Engineer: What surface does this binder cover on its target, the bacterial 50S ribosomal protein L30?

Analyst: It lies across a patch of strands, flanked by helices and loops, where hydrophobic side chains sit among charged and polar ones. All structures and binding outcomes here are computed, and none is measured in an assay.

Engineer: The target sequence is MSGVNKTNGGVIAHALQRLRNQYGFKGSDKEARRLLGICRKVAGNTDKILISSKSLKAHGISAEKLKKLGIPDGKLFAIISRGVVISVMEVAEFRKRNK

The starting binder, a 79-residue minibinder, is SRRTRRFIDRALRRYLRELRRFLREGLRADIDDVLMLAYRTSKVLRRYGSAMSPERRRQYEALLDEIPAKIAALSAAQQ

A model of the two together, with the target as the first chain:
Amino acid sequence: MSGVNKTNGGVIAHALQRLRNQYGFKGSDKEARRLLGICRKVAGNTDKILISSKSLKAHGISAEKLKKLGIPDGKLFAIISRGVVISVMEVAEFRKRNK
Amino acid sequence: SRRTRRFIDRALRRYLRELRRFLREGLRADIDDVLMLAYRTSKVLRRYGSAMSPERRRQYEALLDEIPAKIAALSAAQQ
Repeated sequence: MSGVNKTNGGVIAHALQRLRNQYGFKGSDKEARRLLGICRKVAGNTDKILISSKSLKAHGISAEKLKKLGIPDGKLFAIISRGVVISVMEVAEFRKRNK
Repeated sequence: SRRTRRFIDRALRRYLRELRRFLREGLRADIDDVLMLAYRTSKVLRRYGSAMSPERRRQYEALLDEIPAKIAALSAAQQ
């Protein structure tokens, strides 16, 4: 996937910035990209996925791992367009913006 | 259904206009509002793309591919 993957590797900087700045992510940028990359993989061809241990357990992301990273289990969506993670937001924020 | 198709066409034309405006001008302050338009467009294309003309589908797909790249370029320019 040439243009999209070359530009941002499947996760744009804006999504990382939201995760870090608005939700208190406690890991490195590398860890954030890995987490969101897993979300993209698990989501397949869908438009969003809940960042939760239930969704991500098969890829080594436990509830304990999410807690250590500062991510509230099952409270955030990774928002996806054309196979790229473009944003991260709380379920309530997503609902408000998706009106 | 015919009613559903008309609603989809109207919504996509609005989304397309706003996405093109962002690509041209970058005037919206709230990036997440633009990204929600991209999300909605992507969702409609995935769910209903077989019901629209291939030409219009390709046009929307090209626009959607430009949005993350434009945002990345804007972020890089601020460095």

Each step alters the parent sequence, meaning the best design so far. We begin with L16R+L35A+I71H. Binder L16 has no steady target contact, L35 in helix 2 rests against target I12, H14 and I86, and I71 in helix 3 grazes H14. How does binding shift, if at all?

Analyst: Predicted binding shifts sharply upward, and this becomes the parent sequence. A35 keeps only target I86, H71 settles against target I12 and I86, and R16 makes no lasting contact. Binder Y39 also gains a hydrogen bond to target K48. Shrinking position 35 may make room for the histidine, but the changes arrive together, so none can take the credit.

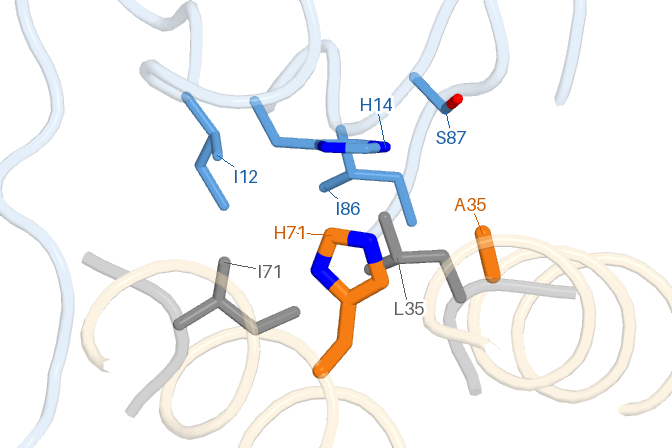
Binder changes L35A and I71H near target I12, H14, I86 and S87, with old side chains gray, new ones orange and target residues blue. Throughout, dashed lines are the polar contacts of just the one model drawn; the text follows the consensus of the predictions, so the two can differ.

Engineer: Would R40K+K43R+A76Q be considered affinity-maturing? Binder R40 brushes target R97, N98 and K99, K43 brushes D47, and A76 brushes V4.

Analyst: No, it erodes predicted affinity. K40 leans on target N98, R43 only skims D47 and N98, and Q76 has no steady partner. Hydrogen bonds from binder R14 to the target K99 backbone and from binder S42 to target D47 disappear. That may contribute, though no single change can be blamed.

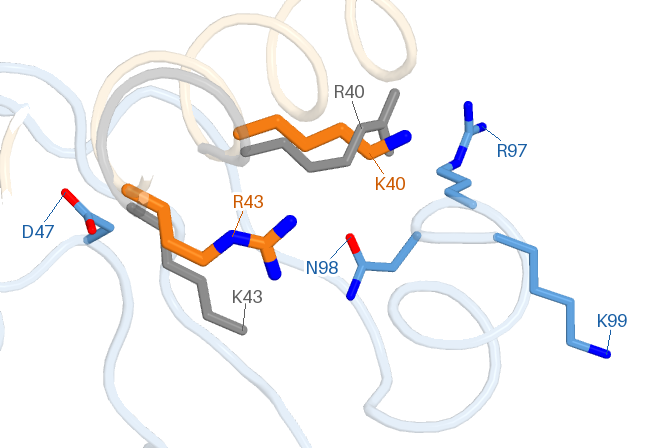
Binder changes R40K and K43R near target D47, R97, N98 and K99.

Engineer: Binder S42, in helix 2, hydrogen-bonds to target D47. Will S42R let the binder engage more strongly?

Analyst: No, far less strongly in the model. The arginine forms a salt bridge with target D47 and a hydrogen bond with N45, but also presses against target R82. Crowding and repulsion between the positive charges probably outweigh those gains.

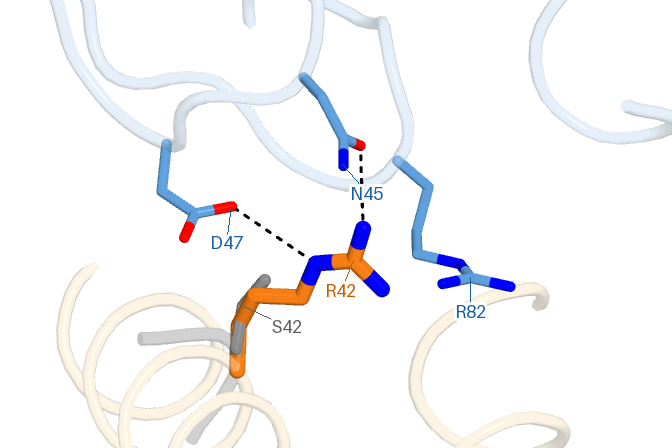
Binder change S42R with target N45, D47 and R82.

Engineer: Binder P68, in helix 3, makes only glancing contact with target S81 and R82. Could P68L weaken the interaction?

Analyst: Unlikely; it is predicted to strengthen it, and L68 joins the parent sequence. Leucine nestles against target S81, R82 and I86. Binder S42 switches its hydrogen bond from target D47 to S81, and binder E61 picks up a salt bridge and a backbone hydrogen bond with target R82. Leucine plausibly fills spare space, and replacing proline may also steady the helix.

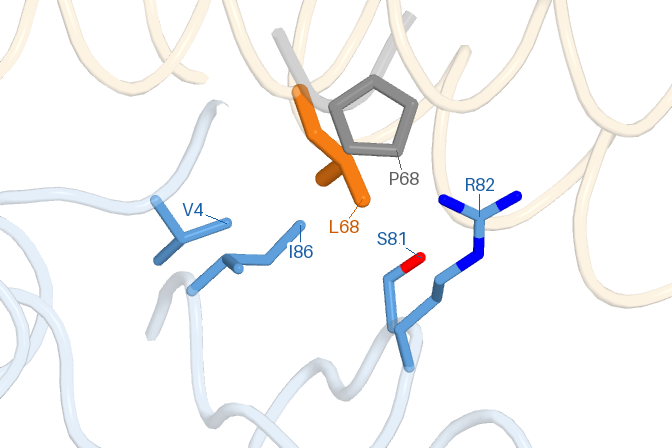
Binder change P68L with target V4, S81, R82 and I86.

Engineer: A turn earlier in that helix, binder L64 lies against target R82. Is L64D bad news for binding?

Analyst: Yes, predicted binding suffers. D64 still touches target R82 and forms a salt bridge with it, while binder E61 loses its own. The arginine already has binder D65 as a partner, so another acid probably adds little and sacrifices leucine's nonpolar packing.

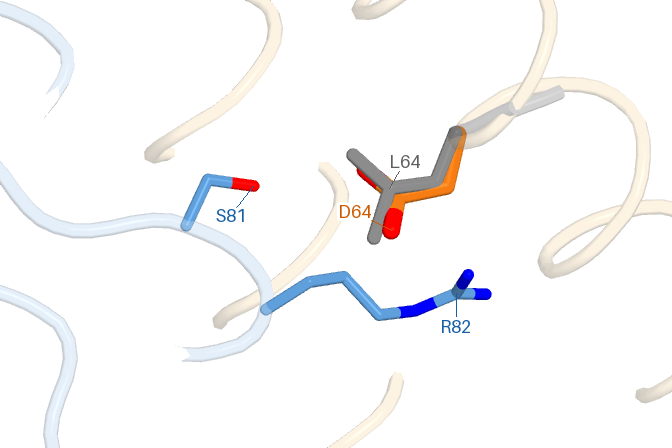
Binder change L64D with target S81 and R82.

Engineer: Binder R46, in helix 2, rests on target N45 and forms a salt bridge with D47. Can you tell me how binding shifts with R46H?

Analyst: It doesn't shift appreciably in the prediction, so the parent keeps R46. Histidine hydrogen-bonds to target D47 and the N45 backbone. Those bonds seem to be a fair trade for the salt bridge.

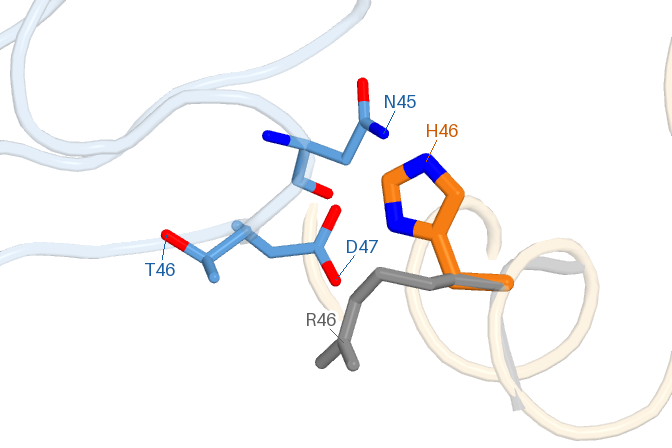
Binder change R46H with target N45, T46 and D47.

Engineer: Binder E55, in helix 3, has no steady contact with the target. Would E55R count as affinity-maturing?

Analyst: No, computed affinity falls. R55 has no steady contact either, so the contacts don't explain it. One possibility is that extra positive charge is unwelcome when both proteins are already rich in basic residues.

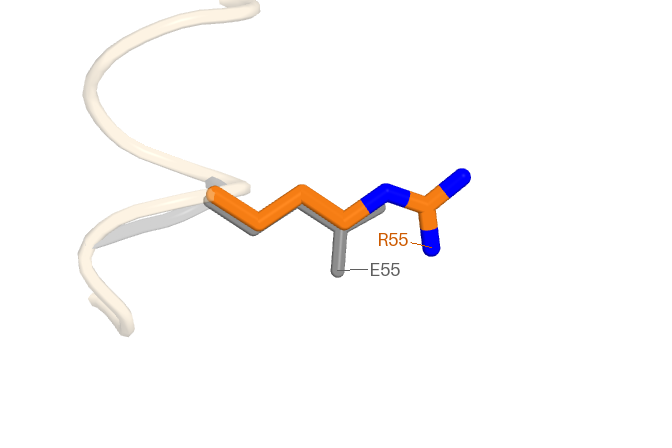
Binder change E55R, with no target residue close enough to be drawn.

Engineer: Binder A72, in helix 3, skims target G3, V4 and I12. Will A72I make the binder hold on more strongly?

Analyst: No, it is expected to hold about as strongly, and A72 stays. Isoleucine does pack against target V4 and I12. There seems to be room here, but filling it brings no clear reward.

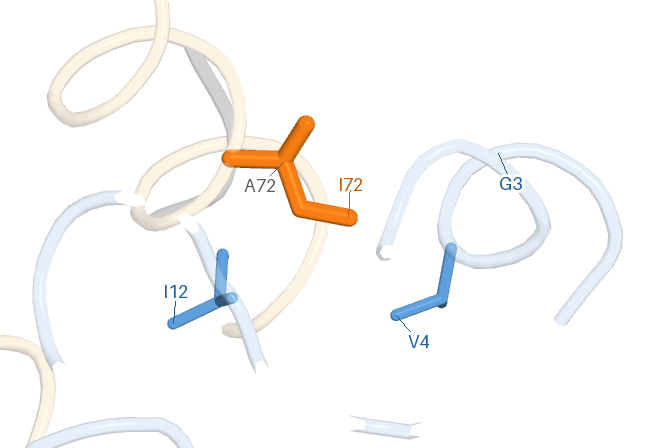
Binder change A72I with target G3, V4 and I12.

Engineer: Back in helix 2, binder K43 only just reaches target D47. Could K43T weaken the interaction?

Analyst: Unlikely; the modelled interaction stays similar, and the parent is unchanged. Threonine hydrogen-bonds to target D47. That bond may just offset the lost positive charge, or be too exposed to water to matter.

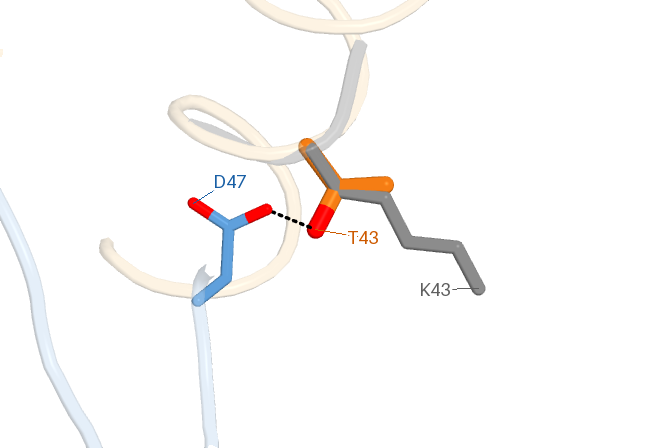
Binder change K43T with target D47.

Engineer: Binder R14, in helix 1, grazes target K99. In helix 2, I31 sits against target H14 and A35 against I86. Is R14W+I31N+A35Y bad news?

Analyst: Yes, predicted binding suffers badly. W14 and N31 have no steady contacts, while Y35 spreads across target I12, H14 and I86. Binder D30 loses its salt bridge to target R97, and binder D32 its packing against target H14. Tyrosine may crowd the patch that binder H71 occupies, but its effect can't be separated from the other changes.

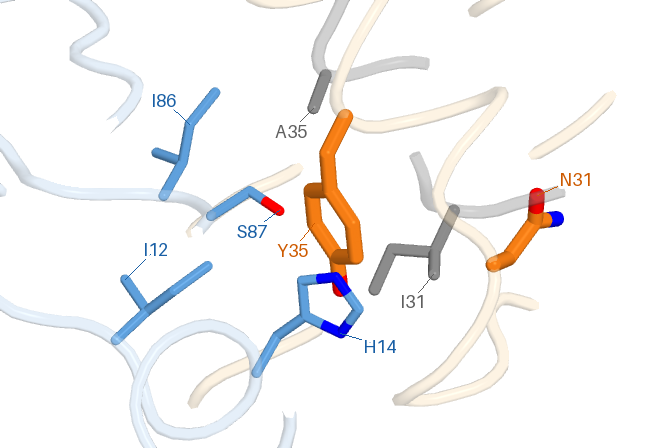
Binder changes A35Y and I31N near target I12, H14, I86 and S87.

Engineer: Binder D33, in helix 2, forms a salt bridge with target R97. Which way does binding move with D33I, if it moves?

Analyst: It moves downward in the prediction. Isoleucine hardly reaches target R97, and neighbouring binder D32 loses its hydrogen bond to target H14 and its packing against H14 and R18. The salt bridge probably helps seat this whole end of the helix.

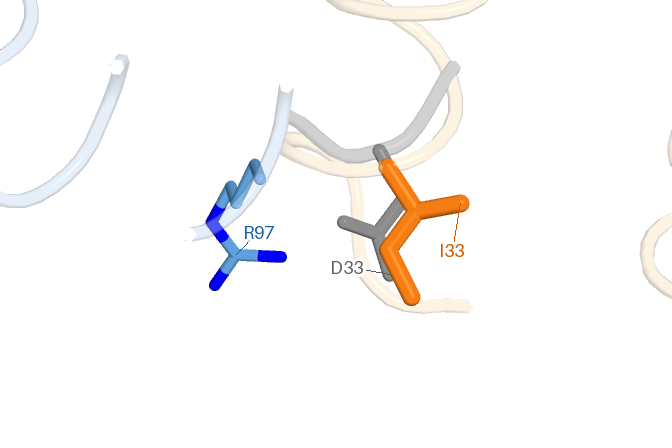
Binder change D33I with target R97.

Engineer: Binder A38, in the middle of helix 2, lightly touches target S81 and I86. Would A38Y mature affinity?

Analyst: No, it erodes predicted affinity severely. Tyrosine packs against target S81 and hydrogen-bonds to it, but binder S42 and L68 lose their hold on that serine, and binder E61 loses its salt bridge to target R82. The ring appears too bulky and displaces its neighbours.

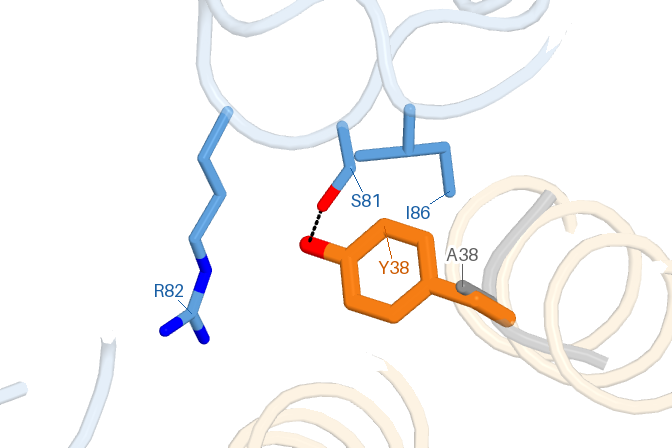
Binder change A38Y with target S81, R82 and I86.

Engineer: With the same alanine beside target S81 and I86, will A38G give stronger engagement?

Analyst: No, modelled engagement is weaker, though the drop is smaller than with tyrosine. Glycine retains only a faint contact with target S81. It removes a methyl group and tends to destabilize helices, so alanine likely suits this spot by being small while supporting the helix.

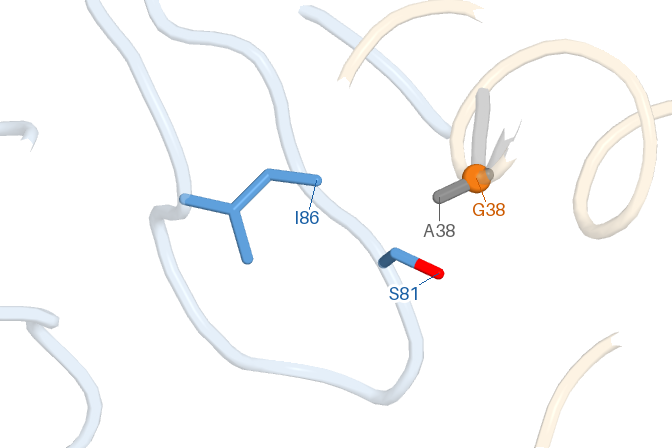
Binder change A38G with target S81 and I86.

Engineer: Binder R16 has no steady contact, and A35 rests on target I86. Binder H71 now lies against target I12, H14 and I86 and hydrogen-bonds to the I86 backbone. Could R16L+A35S+H71I weaken the interaction?

Analyst: Yes, the prediction is that it weakens it. L16 makes no lasting contact, S35 merely brushes target I86 and S87, and I71 brushes I86. Binder L68 also slips off target S81, and binder S75 off target I12. Losing the histidine's packing and hydrogen bond is a plausible cause, although this step doesn't isolate it.

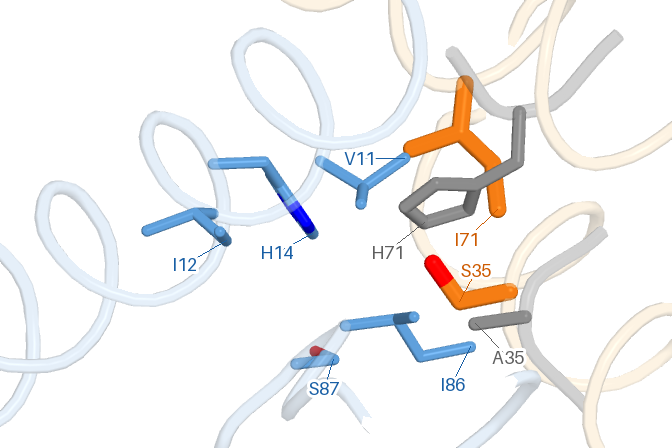
Binder changes H71I and A35S near target V11, I12, H14, I86 and S87.

Engineer: Binder E61, in helix 3, holds target R82 through a salt bridge and a hydrogen bond from its own backbone. Is E61G bad news?

Analyst: No, it's neutral news for predicted binding, and the parent keeps E61. Glycine preserves the backbone hydrogen bond. The salt bridge looks dispensable, perhaps because binder D65 still pairs with target R82. That also suggests the cost of L64D lies at position 64 itself.

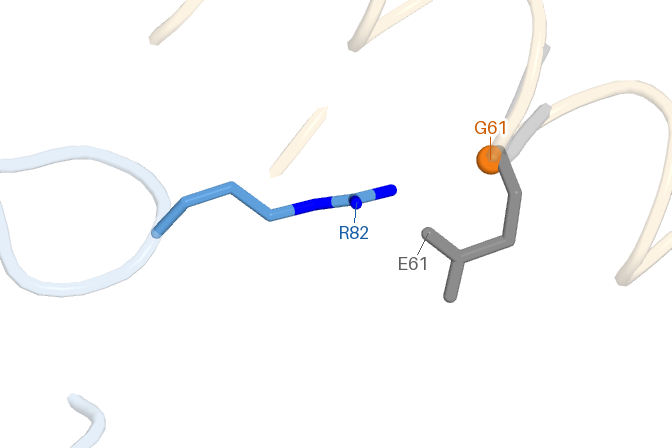
Binder change E61G with target R82.

Engineer: Binder I31 leans against target H14. How does the I31D variant shift binding, if at all?

Analyst: Computed binding shifts downward. Aspartate keeps that contact, hydrogen-bonds to target H14 and forms a salt bridge with R18. However, binder H71 and S75 come away from target I12, and binder Q78 loses its hydrogen bond to target H14. A nonpolar side chain here may help keep helix 3 seated.

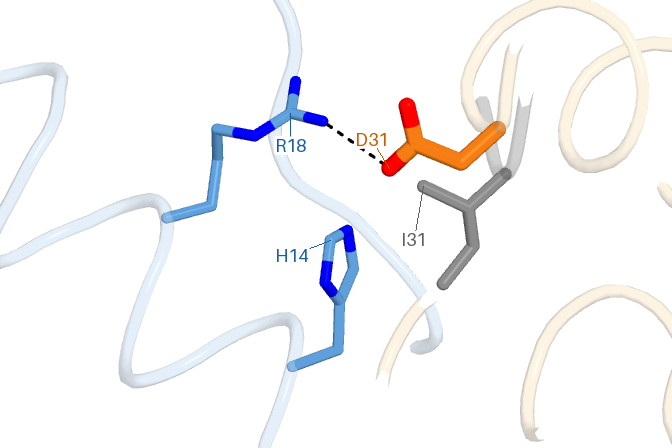
Binder change I31D with target H14 and R18.

Engineer: Binder D30, in the loop before helix 2, forms a salt bridge with target R97. Binder A35 rests on target I86, and A69 grazes target G3. Would D30I+A35S+A69E be considered affinity-maturing?

Analyst: No, predicted affinity drops steeply. I30 has no steady contact, S35 only skims target I79, I86 and S87, and E69 skims target M1. Binder R28 moves up against target R18, a like charge, while binder D32 stops packing there. The lost salt bridge and new repulsion are likely contributors, but the changes remain entangled.

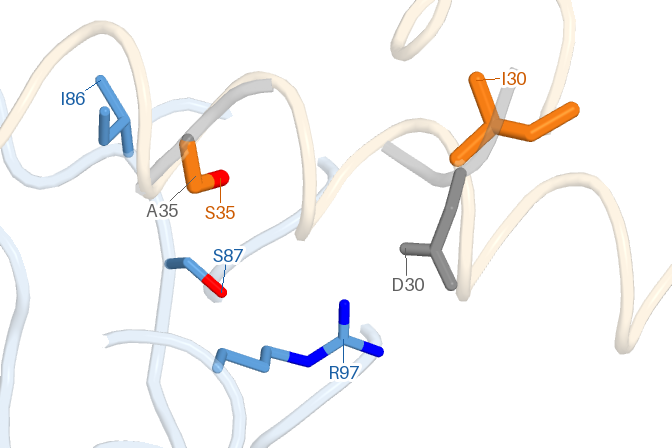
Binder changes A35S and D30I near target I86, S87 and R97.

Engineer: Which design comes out best overall?

Analyst: The one carrying L16R+L35A+I71H and P68L. It is predicted to bind far better than the start, and its interface is modelled with confidence. Its sequence is SRRTRRFIDRALRRYRRELRRFLREGLRADIDDVAMLAYRTSKVLRRYGSAMSPERRRQYEALLDEILAKHAALSAAQQ

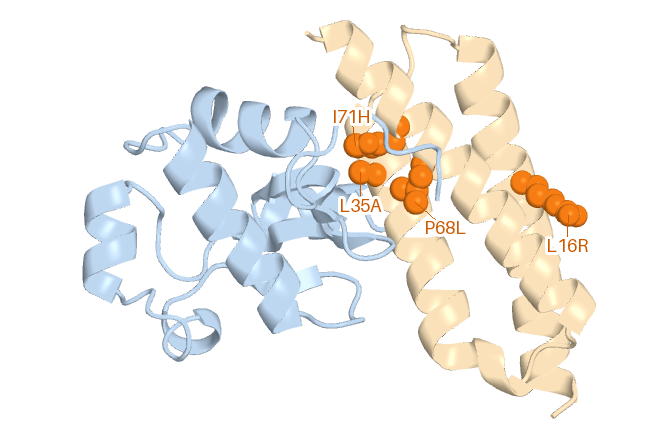
The whole final complex, with the target pale blue, the binder pale orange and side chains that differ from the start as orange spheres.

Engineer: So what does this target want from a binder?

Analyst: The predictions favor close packing around target I12, H14, S81 and I86. That means leucine at binder position 68, nonpolar I31 and alanine at 38. Alanine at 35 with histidine at 71 also fits, though these are supported only as part of a combined change. Binder M36 and Y39 cover target F94 and its neighbours, but no step tests them.

Around that core, the predictions favor acids at binder 30, 32 and 33, facing target R18 and R97, with the most direct evidence for D33. Target R82 is served by nonpolar L64 alongside acidic D65, and target S81 by the small, polar S42. Binder positions 43, 46, 61 and 72 tolerate the replacements tried.

The things to avoid are tyrosine or glycine at 38, arginine at 42 or 55, and aspartate in place of I31 or L64. On this surface, a new salt bridge does not repay crowding or lost packing in any of the modelled cases.